# Tuning a minibinder against a thioesterase-like domain

A proline in a loop just beyond a helix is the landmark of this binding site, which extends across that helix to a neighboring strand. The target is a fluoroacetyl-CoA-specific thioesterase-like domain-containing protein from the Nitrospinae/Tectomicrobia group.

Target sequence, possibly one domain of the protein: MGIEDIPGGAEGAYTVTVAEEHVPPHLRGTNAEVVSTPDLVRFMELACFGAIEPYLAPDFTSVGTVVHLKHLAGTPTGMRLEARARLVERDRRRFVFEAEIFDEEEKVAEGRHERFAVPRERSNEKLAGKIAKVRGRA

Starting minibinder, 90 residues: GEEVTVRARLTEDGALVMLAQLPGSRMLRVVLEKPRRPITEAEVRELAEIVRRALAARDFESLAAHFKDFGSLTIEDYQTGETRRYELPQ

The predicted pose of the binder on its target:
């Protein structure tokens, strides 16, 4: 019911212009200001999330479970990046994506990502326990 | 540069789920629930365009006036983690 309508081969994209906030701190102020690998991972995840999120019922979402990414080339501040994701495998609530990230000149990353569809309320029970433990500290 | 995009899908229960991408690595989930009548595919496209324009103009107050065919609106901001919920009058 809540996830049955997701098409095979569903696609997602995420576009961003590299800004100073995406540059690793040790490269800021140098002539080598390029996007960090962790930010490329985040952009890939957002593209994958976007491929299936519109198809999920309001009481469902997805959480990331596996991230694998190769950072192939640097992209300087001011240049546009596009992360492209494609659903390549689905096993019930488990979703597997292949992704690529391009800047204006070339492919700069490629990767594979897994997400799991969860009810918003069910996933919150375990987390709520952790939150309660933390909030009970003085 | 970068412009606001919106993708929309009508659920089997008639809820409208929209995912918006904004400049600066921002992503919002906008959900309309409790439909008061069936919504056509053309109306889904119109509502998505209304959301796109409102987000581009940063005018969230005007959004509610356009959603009178739904009982509630939820907006989740994935950059801040904030969720806002509105009960919508007829």

Every structure here, and every gain, loss or lack of change in affinity, is estimated by computation rather than measured. Each variant changes the working design, meaning the best binder so far.

## The target's strand and the end of its helix

The first variant combines D13N and S25N. Binder Asp13 lies in a loop without steady target contact, while Ser25, in strand 3, rests against target Tyr14 and hydrogen-bonds to it and to target His22. Predicted affinity decreases. The model cannot place this binder reliably, so neither change can be singled out.

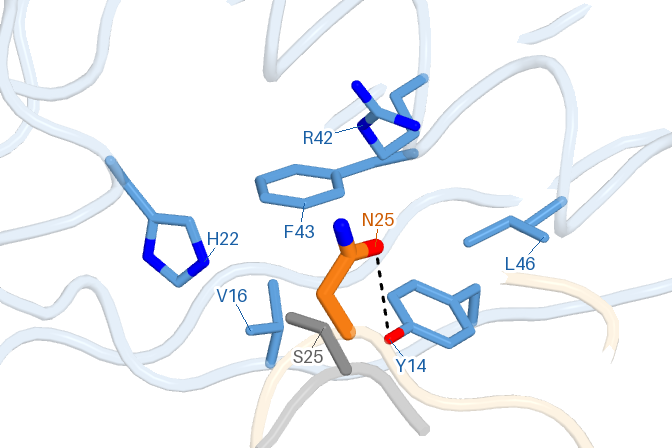
S25N near target Tyr14 and His22, with the old side chain gray, the new one orange and target residues blue. Dashes in these pictures mark polar contacts in a single prediction; the text counts only contacts that most of the models share.

S25N next appears with T11H and F67A. Binder Thr11, in strand 1, touches target Pro58, while Phe67 sits in a loop off the interface. Predicted binding is about the same. His11 hydrogen-bonds to the backbone of target Pro54 and Leu56, and Asn25 meets target Val16, but hydrogen bonds elsewhere disappear, including one to target Thr17. Gains and losses may cancel, and the starting design stays.

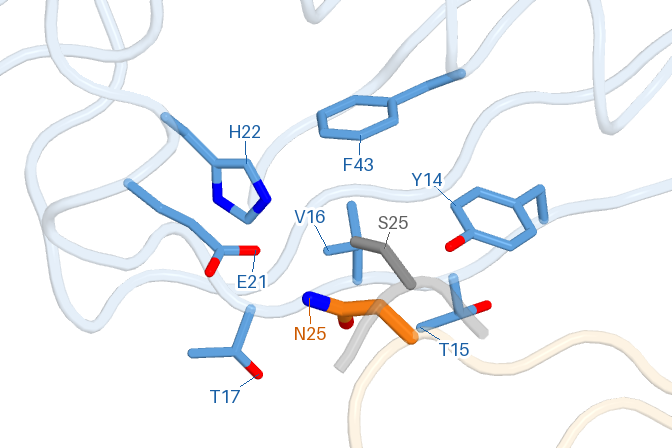
S25N beside target Tyr14, Val16 and His22.

R45A removes a charged side chain from binder helix 1, where it has no steady partner on the target. The change is computed to be unfavorable. No dependable bound structure emerges, and the contacts do not explain the loss.

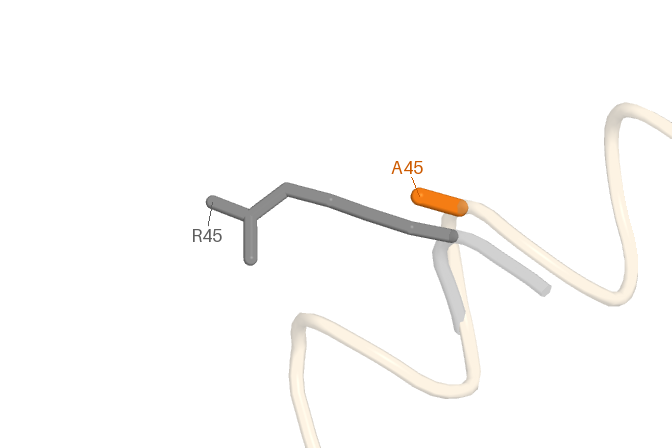
R45A, with no target residue close enough to draw.

Another variant joins R9N, T11H and H66N. In binder strand 1, Arg9 lies against target Pro54 and Tyr55, and Thr11 against target Pro58. His66, in binder helix 2, makes no lasting contact. Predicted affinity increases, and all three changes enter the working design.

Asn9 keeps the arginine's partners, while His11 again bonds to the backbone of target Pro54 and Leu56 and nestles against target Tyr55. Helix ends often expose backbone carbonyls, which could suit a donor such as histidine. Still, T11H brings no net gain in its earlier combination, so the credit belongs to the set.

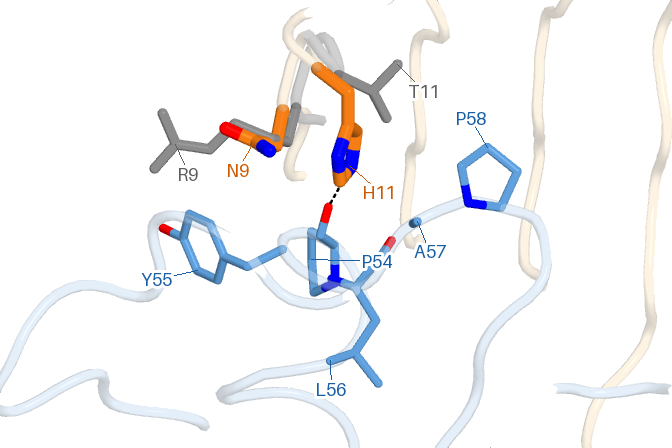
T11H and R9N beside target Pro54, Tyr55 and Leu56.

## The binder turn facing target Tyr14 and Thr15

S25N now comes alone, replacing a serine that touches and hydrogen-bonds to target Tyr14. Predicted affinity is essentially unchanged, and serine stays. Asn25 preserves the backbone hydrogen bond and trades its other Tyr14 contacts for one with target Val16. This tolerance points toward D13N as the first variant's problem, although the backgrounds differ.

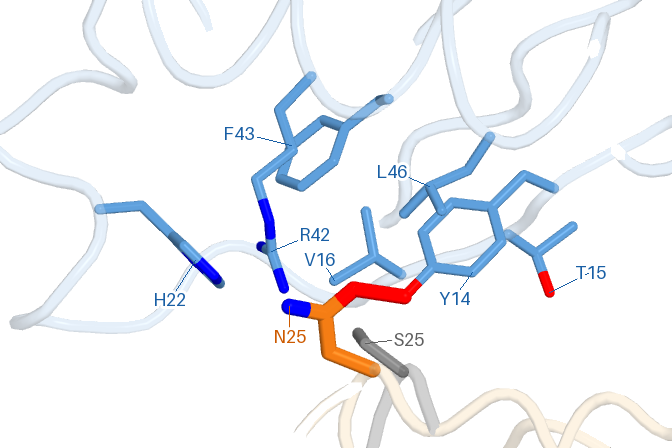
S25N among target Tyr14, Thr15 and Val16.

N9D with S25A puts an acid where Asn9 meets target Pro54 and Tyr55, and removes the serine hydroxyl beside target Tyr14. This variant is expected to be a weaker binder. Its placement is uncertain, but either a negative charge near the helix's carbonyl end or the missing hydroxyl could be responsible.

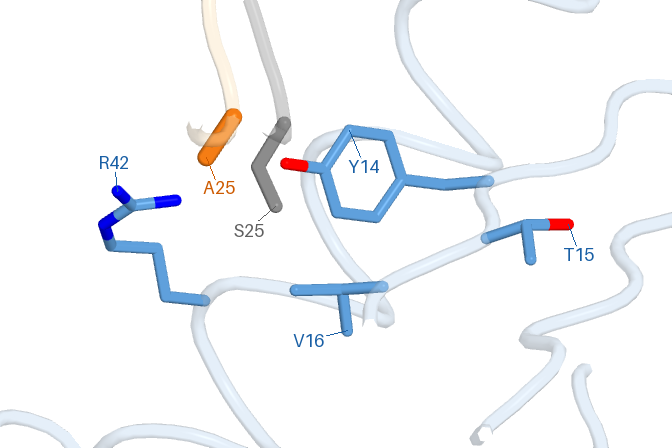
S25A near target Tyr14 and Val16.

L22I alters a residue in binder strand 2 that has no consistent contact with the target. The change is expected to enhance affinity and is carried forward. Ile22 makes no steady contact either, so the interface offers no explanation. Isoleucine's preference for strands may help hold the local shape.

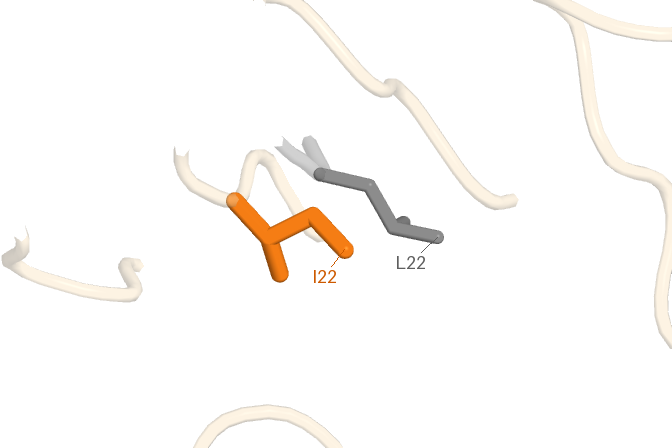
L22I, with no target residue near enough to show.

P23D and G71E change a loop proline and a strand 4 glycine, neither of which steadily touches the target. Predicted binding is much stronger, and both join the working design.

Asp23 only grazes target Thr15, and Glu71 finds no partner, but other contacts shift. Binder Gly24 gains a backbone-to-backbone hydrogen bond with target Thr15, binder Gln21 moves its bond from that residue to the backbone of target Ala13, and binder Arg7 settles against target Pro54. Some contacts with target Tyr14 are lost. Removing proline may let the turn align with the target's strand, while replacing glycine may stabilize the binder's sheet. Neither effect is isolated.

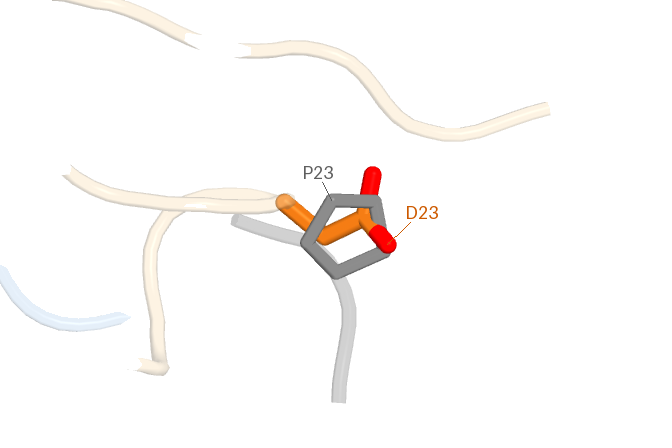
P23D, with no target residue within drawing range.

## Around target Glu53, Pro58 and Arg120

R29Q replaces an arginine in binder strand 3 that forms a salt bridge with target Glu53 and hydrogen-bonds to the backbone of target Pro58, while sitting near the like charge of target Arg120. Predicted affinity decreases. Gln29 hydrogen-bonds to both charged residues but gives up the salt bridge and the Pro58 contacts. These seem to be worth more than relief from repulsion.

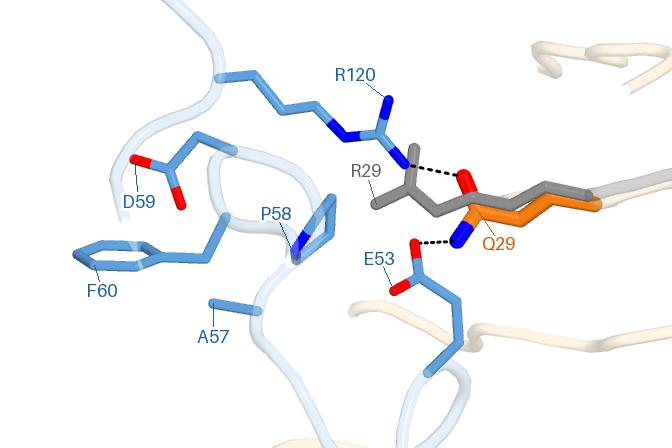
R29Q with target Glu53, Pro58 and Arg120.

E12R, V17W and R29Y come together. Binder Glu12, in a loop, lies against the similarly charged target Glu4. Val17, in strand 2, touches target Pro54 and Pro58, and Arg29 pairs with target Glu53. The combination is computed to be highly unfavorable. No reliable complex is found. Tryptophan may crowd the two prolines, compounding the loss of arginine.

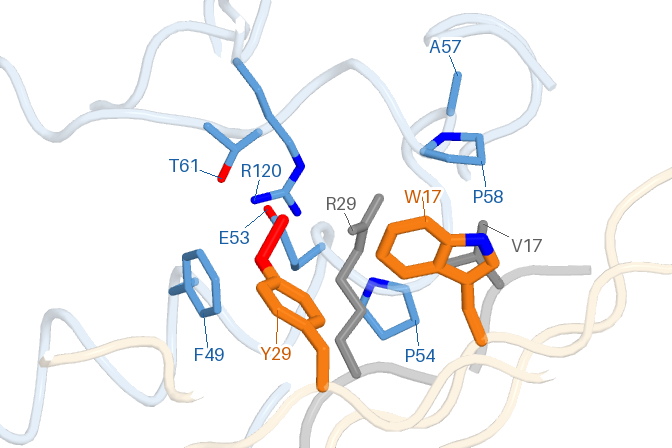
R29Y and V17W near target Glu53, Pro54 and Pro58.

V31A trims a strand 3 valine that leans on target Pro58. Predicted binding is far weaker. Ala31 has no steady contact, and binder Arg7 and Leu19 lose their packing against target Pro54 and Glu53. The valine's small nonpolar contact probably helps seat the whole sheet.

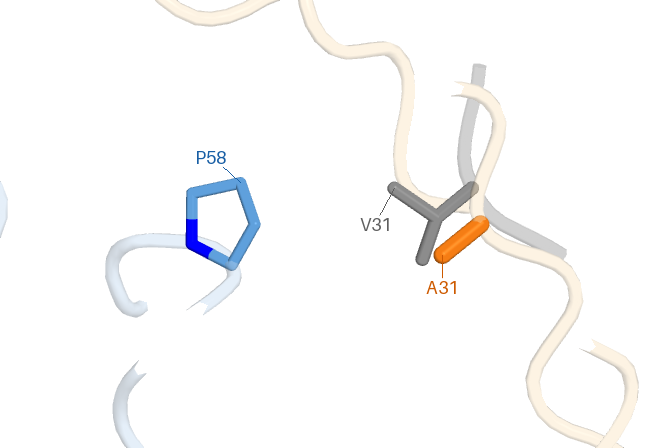
V31A opposite target Pro58.

The next variant carries R7Q, D23R and R29W. Arg7, in binder strand 1, hydrogen-bonds to the backbone of target Glu11, Gly50 and Ala51. Asp23 brushes target Thr15, and Arg29 bridges to target Glu53. The set is expected to reduce affinity greatly.

Gln7 retains only the Gly50 bond, and Arg23 remains marginal. Trp29 bonds to Glu53 without pairing charges, and the backbone link from binder Gly24 to target Thr15 disappears. Losing the reach and charge of either original arginine could contribute.

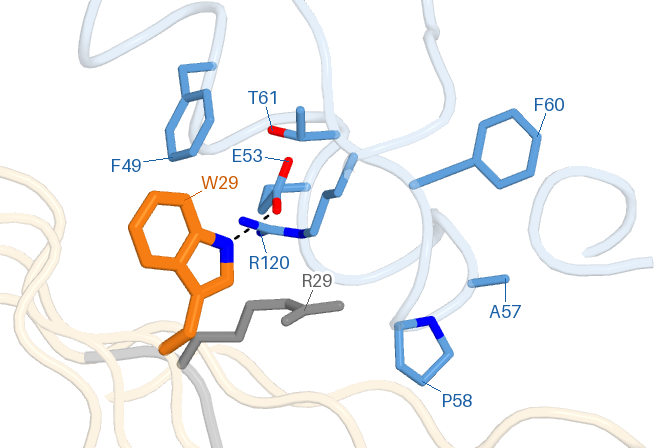
R29W among target Phe49, Glu53 and Arg120.

R29H, V31A and E33I alter three strand 3 residues that all touch target Pro58, including the arginine paired with target Glu53. Predicted affinity decreases sharply. His29 hydrogen-bonds to target Glu53 and Arg120, and only Ile33 still reaches the proline. V31A is very costly alone, so this says little about isoleucine at position 33.

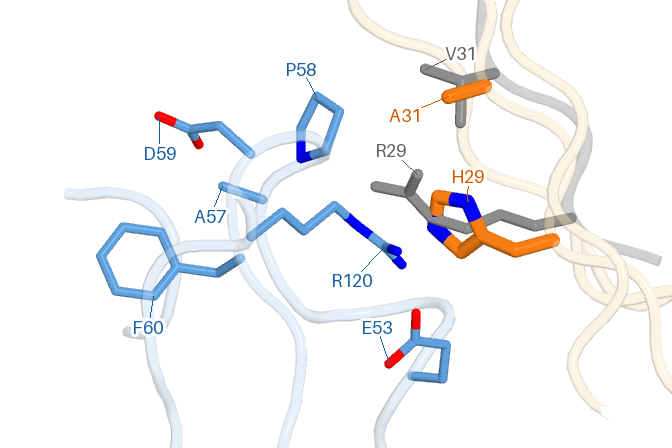
R29H and V31A beside target Glu53, Pro58 and Arg120.

R7N, H11I and V17M change binder Arg7 and His11, both bonded to the target's backbone, and Val17, which meets target Pro54 and Pro58. The result is expected to be a much weaker binder. Its bound arrangement is unresolved. Plausibly, asparagine is too short to replace arginine, and isoleucine cannot supply histidine's side-chain hydrogen bonds.

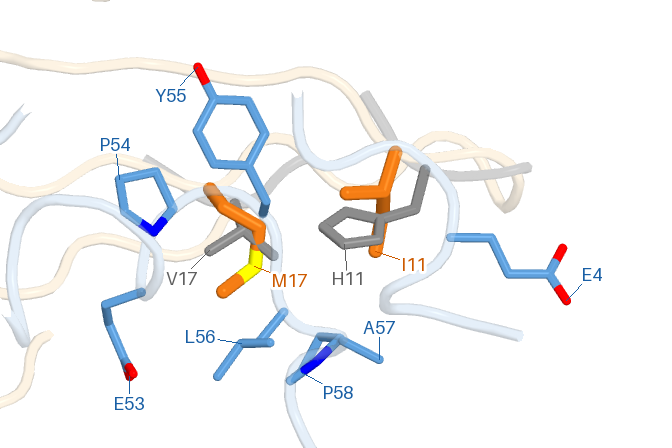
H11I and V17M near target Pro54, Tyr55, Leu56 and Pro58.

R29E reverses the charge of the binder residue paired with target Glu53. Predicted binding is much weaker, and the model settles on no trustworthy complex. Repulsion from Glu53 likely outweighs any attraction to target Arg120.

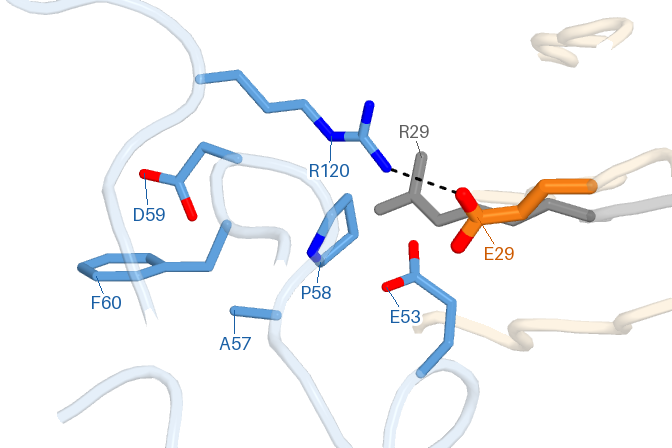
R29E with target Glu53 and Arg120.

E76P replaces the strand 4 glutamate that forms a salt bridge with target Arg120. This is computed to be strongly unfavorable. Pro76 makes no lasting contact, and the binder also loses its bonds to the backbone of target Ala13 and Thr15. Because proline tends to disrupt strands, the cost may reflect distortion as well as the lost charge.

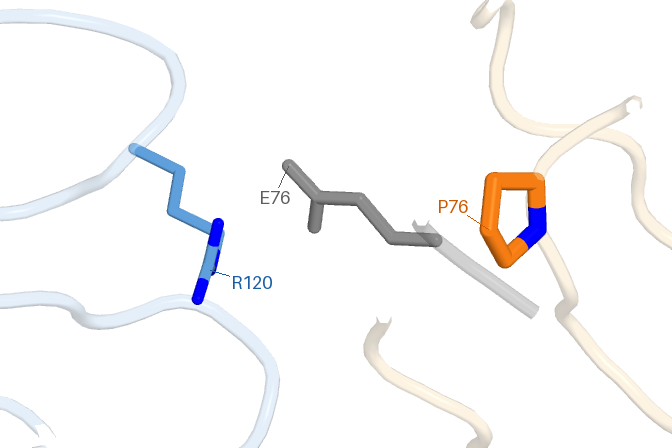
E76P opposite target Arg120.

## The backbone contact at target Thr15

G24H adds a side chain to the loop glycine whose backbone bonds to that of target Thr15. The change is expected to reduce affinity. His24 keeps the bond, so its contacts do not explain the result. Binder Glu12 now lies near the like charge of target Asp5, and the turn may also prefer glycine's flexibility.

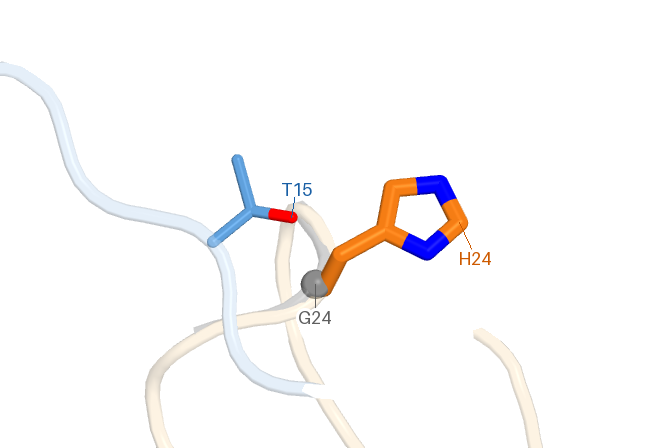
G24H beside target Thr15.

## The interface as a whole

The best design carries R9N, T11H, L22I, P23D, H66N and G71E. Its interface is modelled with confidence, and its predicted binding is far stronger than that of the starting design.

Final sequence: GEEVTVRANLHEDGALVMLAQIDGSRMLRVVLEKPRRPITEAEVRELAEIVRRALAARDFESLAANFKDFESLTIEDYQTGETRRYELPQ

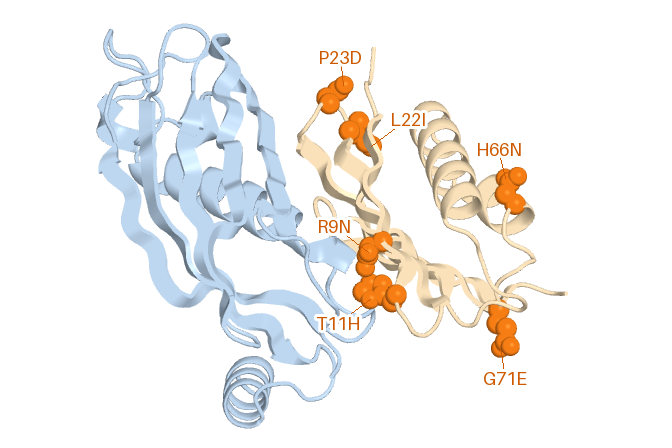
The final complex, with the target pale blue, the binder pale orange and side chains that differ from the start as orange spheres.

The predictions favor a binder sheet that combines compact nonpolar contacts with well-placed charges. Single changes give the clearest support to valine at position 31 against target Pro58, arginine at 29 for target Glu53, and glutamate at 76 for target Arg120, although only proline is tested as a replacement there.

Combined changes suggest a long hydrogen-bond donor at binder position 7, a neutral polar residue at 9, histidine at 11 and a small nonpolar side chain at 17. Facing the target's strand, the predictions favor isoleucine at 22, glycine at 24 and either serine or asparagine at 25, while binder Asp23 and Glu71 are supported only as a pair.

They disfavor shrinking binder Val31, neutralizing or reversing the charge of binder Arg29, and placing proline at 76. Positions without steady target contact also need care, since alanine in place of binder Arg45 lowers predicted affinity too.